# Mutating an antibody Fv against a zinc ribbon protein

The binder covers a surface made of an arginine-rich helix and neighbouring cysteine-bearing loops. This surface belongs to a C4-type zinc ribbon domain-containing protein from an Eisenbacteria bacterium, and the sequence may represent just one domain.

Target: MNDQLQALVALQDLDLLIREAKDPERATQEEELGFPLGGVDKLERTRERLAKQIDDRLLQLYERMSRRYDRVVVRVEGSVCLGCFMGLPTAATRRVSDSRRVENCENCGRILYRI

Starting Fv: VH: EVQLVQSGAEVKKPGESLRISCKGSGYTFTRYVIEWVRQMPGKGLEWMGDIYPDNSDTNYSPSFQGHVTISADKSISTAYLQWSSLKASDTAMYYCARGTKRGPLALSYWGQGTLVTVSS VL: DIVMTQTPLSLPVTPGEPASISCKSSQSILSSYGIKIVVTWYLQKPGQSPQLLIYWTSNRASGVPDRFSGSGSGTDFTLKISRVEAEDVGVYYCQNSNVFSFTFGQGTKLEIK

Co-folded model of the target and the binder:
Amino acid sequence: MNDQLQALVALQDLDLLIREAKDPERATQEEELGFPLGGVDKLERTRERLAKQIDDRLLQLYERMSRRYDRVVVRVEGSVCLGCFMGLPTAATRRVSDSRRVENCENCGRILYRI
Amino acid sequence: EVQLVQSGAEVKKPGESLRISCKGSGYTFTRYVIEWVRQMPGKGLEWMGDIYPDNSDTNYSPSFQGHVTISADKSISTAYLQWSSLKASDTAMYYCARGTKRGPLALSYWGQGTLVTVSS
Amino acid sequence: DIVMTQTPLSLPVTPGEPASISCKSSQSILSSYGIKIVVTWYLQKPGQSPQLLIYWTSNRASGVPDRFSGSGSGTDFTLKISRVEAEDVGVYYCQNSNVFSFTFGQGTKLEIK
């Protein structure tokens, strides 16, 4: 998996954590249990640094998709996109394995990676 | 239950301003894009633009850029479509719609529509 | 911009007979990232808001009867109704459903003759 995809997967994981940390119901539970609420600022600063490592066009695609999908960057398992669970052509799955370019799911448009 | 409830029908004259609304309920309003779709009388559906209420990020179809303003007030779970100066050609049904975040880029939920009539 | 072109625009059908609606896109690739066109189909019954029928070209939305099917790839997409029923009357719209473009076809009015 290339450095751009690694950074993008990390950005997505971070964005999910930020959303969870900003959830009003979760924030209330954390206050009741004595957990600090200030951690969101650190997560957001980390996001800023990580986003700067990502190509502007790829980041723009990710951010537009993340408005519409909960998970934008997804794994391919065998020949299956784990975002939409549709099969991919053999040639498409080989391009994801080659990892030199960003590949999108032909069905749902999600950004694909393989471990 | 997810619902999108739009404001009532409007009758206006050319040159007047107008703001119509779309109130979302039954879900976390700020986490979903609201789409606006126009349907002129006897015509098809036209995507106008959208807004992500969390941060007010808006996008417009090139055909509507500069002609309408899309906005949202997340404190009352409401999106808006606004004209500063209506034209007779703005006579249409206007829908708001929302997709899902786990499924397709498809509009699964639609408001009931707001009929806007612009005539002298 | 992606243009979606539907044919026919008017489709009179005898109840119990099959119907087929074509949707053709002006391009097979939507963006510089090589995202292919996939199609969403909506039905707008008389006096109602549109309702989701088919997504990702071939998947039926919840509650949609199995007499509806979608297919296609590249620039050519098809909605089929194996046996038309009276409740199927309305206007059918295809839509390019990709991240960068949400363009609709002109609509196909299905009527019982």

Residues are numbered sequentially along each chain, not by an antibody convention. All structures and binding changes here are computed predictions, not laboratory measurements. The starting Fv is the first lead, and each mutant is built on the current lead and compared with it.

1. Light-chain Ser32→Tyr replaces a CDR-L1 serine that only grazes target Arg57. Expected binding is about the same, so the mutation is not kept. The tyrosine does lie against Arg57, but that contact alone seems to add little.

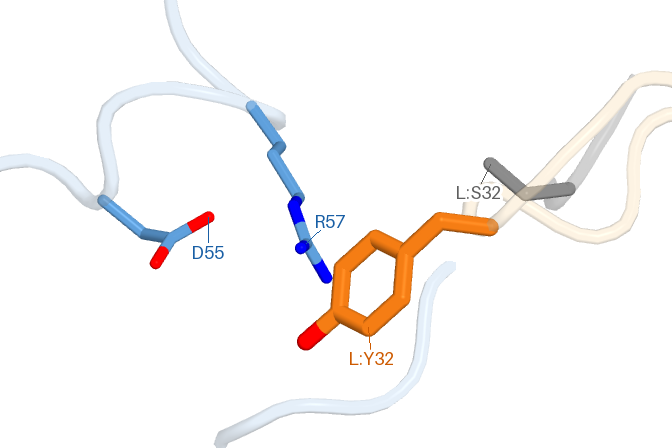
Light-chain Ser32→Tyr near target Asp55 and Arg57, with the old side chain gray, the new one orange and target residues blue. Throughout, dashed lines are the polar contacts of just the one model drawn; the text follows the consensus of the predictions, so the two can differ.

2. Heavy-chain Asp50→Gly + light-chain Lys36→Arg + Phe102→Asn alters an aspartate salt-bridged to target Arg67 and Arg68, a lysine paired with target Glu106, and a ring resting on Arg68. The mutant is expected to be a weaker binder and is dropped. It cannot be placed reliably on the target. Stripping charge and packing from around Arg68 is a plausible cause, though no mutation is isolated.

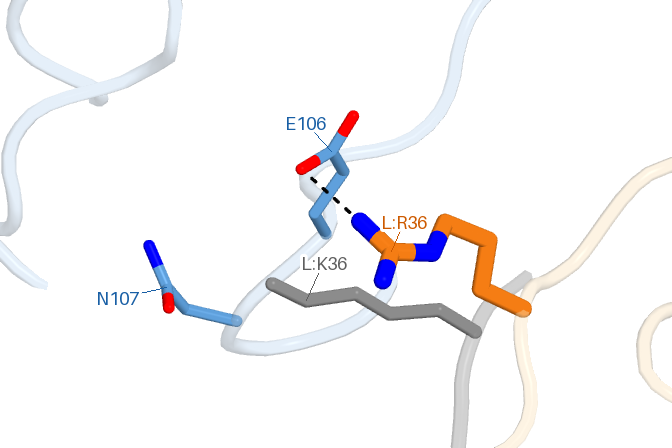
Light-chain Lys36→Arg beside target Glu106 and Asn107.

3. Heavy-chain Val33→Ile + light-chain Ser32→Tyr + Lys36→Arg changes the valine against target Arg67 and Arg68, the serine near Arg57 and the lysine paired with Glu106. Weaker binding is expected, and the lead stands. Again the binding geometry is uncertain. Since Tyr32 alone was neutral, suspicion falls on the larger isoleucine or on Arg36, which mutant 2 shares.

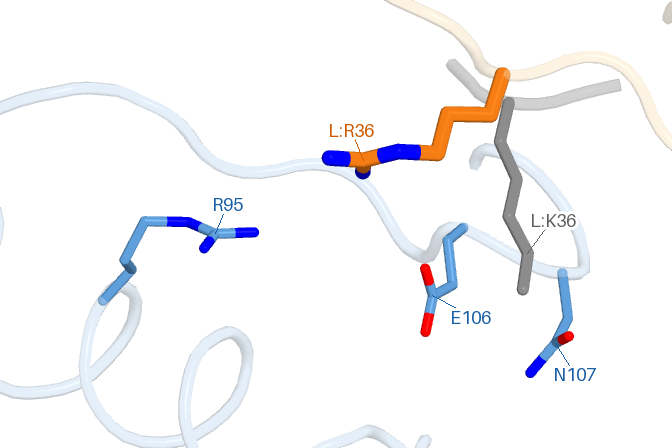
Light-chain Lys36→Arg with target Arg95, Glu106 and Asn107.

4. Heavy-chain Thr100→Phe enlarges a CDR-H3 residue that just brushes target Arg68. This is expected to be a far weaker binder and is discarded. With no dependable model of the complex, contacts cannot explain the loss, although a bulky ring might distort the loop.

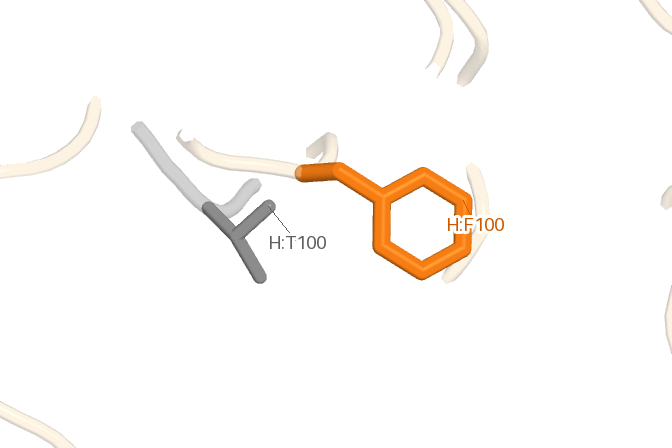
Heavy-chain Thr100→Phe, with no target residue near enough to draw.

5. Heavy-chain Tyr52→Phe + Asp57→Gly changes CDR-H2 residues that meet target Arg67, the tyrosine by packing and the aspartate by a salt bridge. The pair is set aside as an expected weaker binder. Its placement is unresolved, and losing either the negative charge or the tyrosine hydroxyl could be responsible.

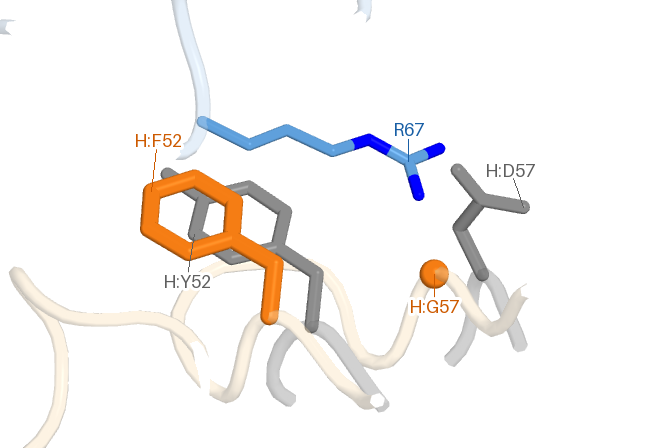
Heavy-chain Tyr52→Phe + Asp57→Gly around target Arg67.

6. Heavy-chain Leu105→Lys puts a charge where a CDR-H3 leucine lies against target Arg68 and Tyr69. Expected binding is much weaker, so leucine stays. No trustworthy arrangement emerges, but repulsion between the lysine and Arg68 is a reasonable inference.

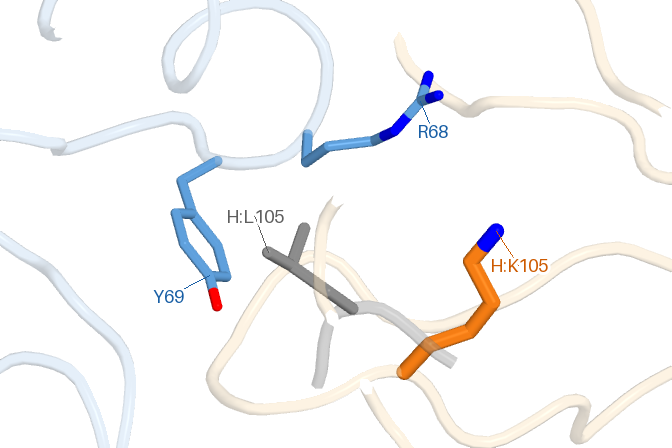
Heavy-chain Leu105→Lys next to target Arg68 and Tyr69.

7. Light-chain Ser32→Tyr + Val38→Ile enlarges the serine near target Arg57 and a CDR-L1 valine that skims target Glu106 and Asn107. The result is expected to be a stronger binder and becomes the current lead. Tyr32 packs on Arg57, while Ile38 lightly touches the target loop from Cys105 to Gly109. The heavy chain shifts too: its Lys101 gains a salt bridge to target Asp70, and its Asp50 loses the one to Arg67. Because Tyr32 alone changed little, the isoleucine probably makes the difference, perhaps by filling space beside the loop, though it may need Tyr32 to do so.

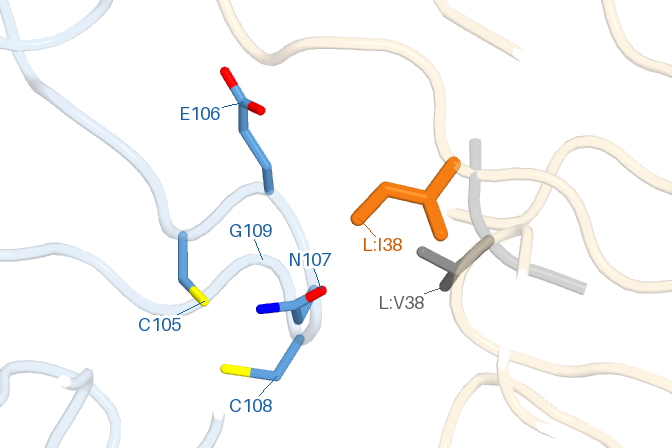
Light-chain Val38→Ile beside target residues Cys105 through Gly109.

8. Light-chain Tyr33→Glu replaces a CDR-L1 ring that packs on target Arg57 and Leu61 and hydrogen-bonds to Gln60. A weaker binder is expected, and the mutation is left behind. The glutamate loses those contacts and merely grazes target Val102. Despite the nearby arginine, this spot appears to favor a broad nonpolar surface over a negative charge.

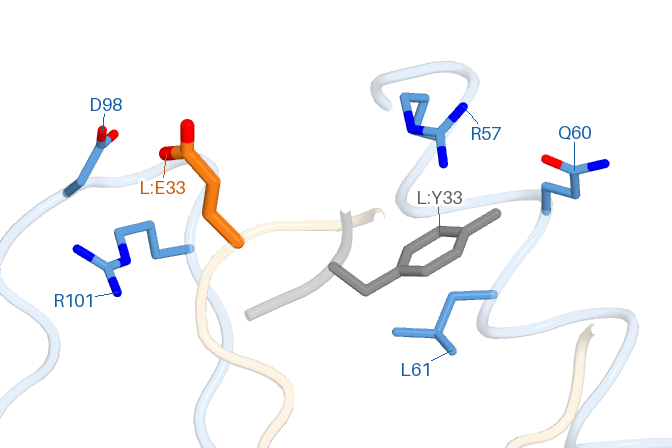
Light-chain Tyr33→Glu among target Arg57, Gln60, Leu61, Asp98 and Arg101.

9. Heavy-chain Leu105→Asp + light-chain Trp56→Leu swaps the leucine on target Arg68 and a CDR-L2 tryptophan that covers target Cys84, Asn107 and Cys108 and hydrogen-bonds to the Asn107 backbone. Expected binding hardly moves, and neither mutation is kept. Asp105 makes no lasting contact, and Leu56 retains only Cys108. New packing on Arg68 by heavy-chain Lys101 and light-chain Phe102 may compensate. Leucine at heavy-chain 105 thus looks dispensable, which supports charge as the problem in mutant 6.

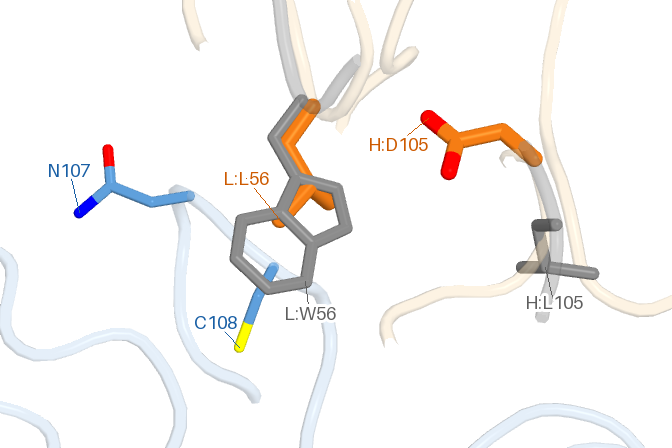
Light-chain Trp56→Leu + heavy-chain Leu105→Asp with target Asn107 and Cys108, the old binder overlaid on the new pose.

10. Heavy-chain Tyr52→Phe + Asn55→Asp changes the ring on target Arg67 and a CDR-H2 asparagine at that arginine's fringe. The mutant is expected to bind more weakly and is not adopted. Phe52 still packs on Arg67 and Asp55 adds a salt bridge to it, but heavy-chain Arg31 and Lys101 lose their bridges to target Asp70. A local gain may therefore be outweighed elsewhere. Tyr52→Phe also appears in mutant 5, but is never tested alone.

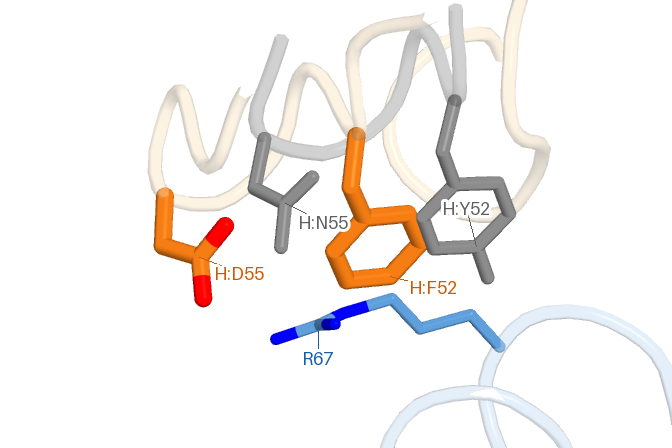
Heavy-chain Tyr52→Phe + Asn55→Asp around target Arg67.

11. Heavy-chain Leu105→Gly + light-chain Tyr33→Phe + Phe102→Tyr alters the leucine on target Arg68, the tyrosine contacting Arg57, Gln60 and Leu61, and a CDR-L3 ring now barely reaching Arg68. This combination is expected to be a stronger binder and takes over as the current lead. Phe33 packs against target Arg57, Leu58, Leu61, Arg100 and Val102, with a backbone hydrogen bond to Val102. Tyr102 packs on and hydrogen-bonds to Arg68, while Gly105 has no persistent contact. Heavy-chain Lys101 trades its Asp70 salt bridge for hydrogen bonds to the target backbone. A better-seated ring and a new polar partner for Arg68 could both help, but the credit cannot be divided.

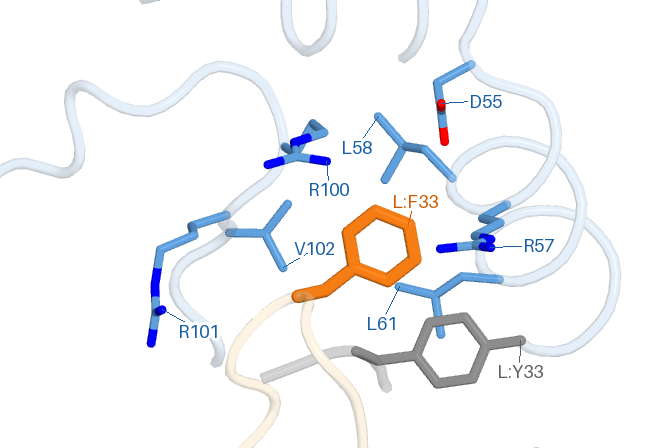
Light-chain Tyr33→Phe amid target Asp55, Arg57, Leu58, Leu61, Arg100, Arg101 and Val102.

12. Heavy-chain Asn55→His + Pro104→Ser + light-chain Val99→Ile changes the asparagine near target Arg67, a CDR-H3 proline against Arg68 and Tyr69, and a CDR-L3 valine against Arg64 and Met65. A far weaker binder is expected, so the lead is unchanged. His55 makes no stable contact, Ser104 only brushes Tyr69, and Ile99 keeps just Met65. Lost packing along the helix, and perhaps a floppier CDR-H3 without proline, may explain the drop.

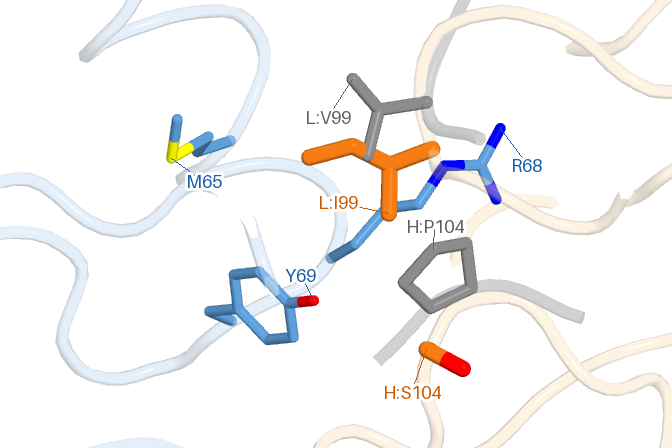
Light-chain Val99→Ile + heavy-chain Pro104→Ser with target Met65, Arg68 and Tyr69, the old binder overlaid on the new pose.

13. Heavy-chain Val33→Trp + light-chain Tyr32→Glu + Trp56→Asn replaces the valine on target Arg67 and Arg68, the tyrosine on Arg57 and Arg100, and the tryptophan over Cys84, Asn107 and Cys108. Expected binding is much weaker, and all three are discarded. Trp33 still meets both arginines and Glu32 forms a salt bridge with Arg57, but Asn56 touches only Cys108. Leucine made a similar retreat in mutant 9 without a net cost, so asparagine's polarity or the other mutations, such as the bulky Trp33, may matter more than the lost contacts.

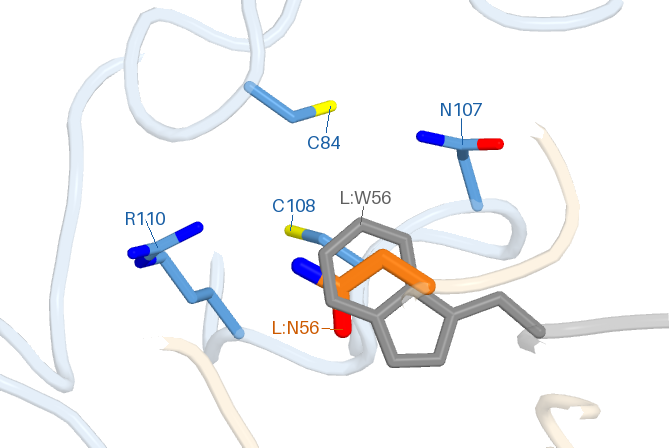
Light-chain Trp56→Asn near target Cys84, Asn107, Cys108 and Arg110.

14. Heavy-chain Glu35→Asp shortens a CDR-H1 side chain that is salt-bridged to target Arg68. The mutant is expected to be a stronger binder and becomes the current lead. The salt bridge persists, so the contacts do not explain the gain. Possibly the shorter, less flexible acid fits the arginine better.

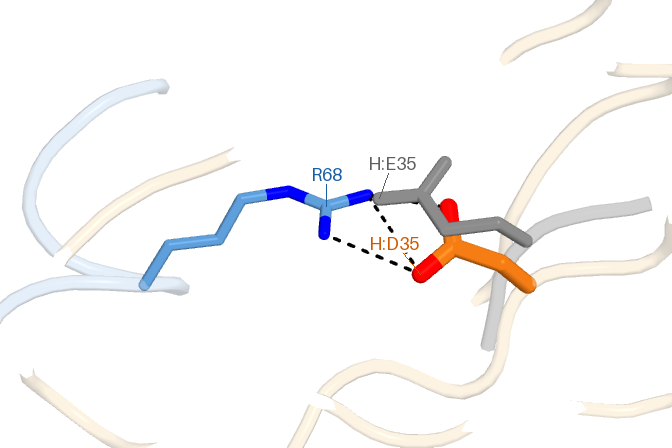
Heavy-chain Glu35→Asp facing target Arg68.

15. Light-chain Ile35→Leu + Ser101→Thr changes a CDR-L1 isoleucine against target Leu61 and Asn104, and a CDR-L3 serine with no regular contact. Expected binding is essentially unchanged, and the lead is retained. Leu35 keeps the same partners and Thr101 stays clear of the target, though light-chain Asn59 loses its hydrogen bond to target Asn107. Both swaps seem conservative enough to be tolerated.

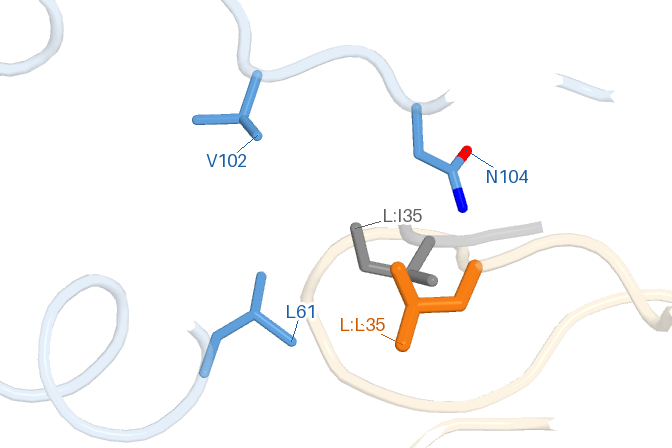
Light-chain Ile35→Leu with target Leu61, Val102 and Asn104.

The best design overall is mutant 14, carrying heavy-chain Glu35→Asp + Leu105→Gly and light-chain Ser32→Tyr + Tyr33→Phe + Val38→Ile + Phe102→Tyr. It is expected to be a far stronger binder than the starting Fv, although its modelled interface is only moderately confident.

Final Fv: VH: EVQLVQSGAEVKKPGESLRISCKGSGYTFTRYVIDWVRQMPGKGLEWMGDIYPDNSDTNYSPSFQGHVTISADKSISTAYLQWSSLKASDTAMYYCARGTKRGPGALSYWGQGTLVTVSS VL: DIVMTQTPLSLPVTPGEPASISCKSSQSILSYFGIKIIVTWYLQKPGQSPQLLIYWTSNRASGVPDRFSGSGSGTDFTLKISRVEAEDVGVYYCQNSNVFSYTFGQGTKLEIK

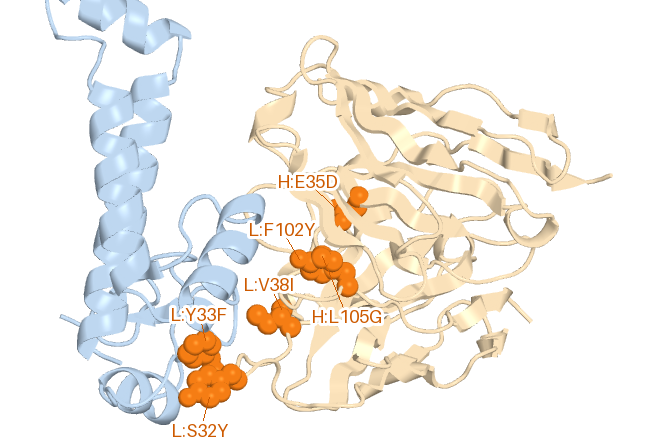
The whole final complex, with the target pale blue, the binder pale orange and side chains that differ from the start as orange spheres.

Around target Arg67 and Arg68, the predictions favor short acids and aromatic rings. Heavy-chain Asp35 and Asp50 and light-chain Tyr102 hold Arg68, while heavy-chain Tyr52 and Asp57 hold Arg67. Heavy-chain Val33 packs against both, and heavy-chain Lys101 and Pro104 extend the contact to target Tyr69 and Asp70.

Along target Arg57 to Met65, they favor nonpolar light-chain packing: an aromatic ring at 33, isoleucine or leucine at 35, and Val99 and Phe100. At the cysteine-bearing loops, the best design uses light-chain Lys36, Ile38 and Trp56, although leucine at 56 was tolerated in one combination.

The clearest changes to avoid are phenylalanine at heavy-chain 100, lysine at heavy-chain 105 and glutamate at light-chain 33. Enlarging heavy-chain Val33, removing the acids at heavy-chain 50 or 57, and replacing heavy-chain Tyr52, Pro104 or light-chain Lys36 are also suspect, though only from combined mutations. Finally, an added salt bridge does not by itself ensure stronger predicted binding, even on this arginine-rich surface.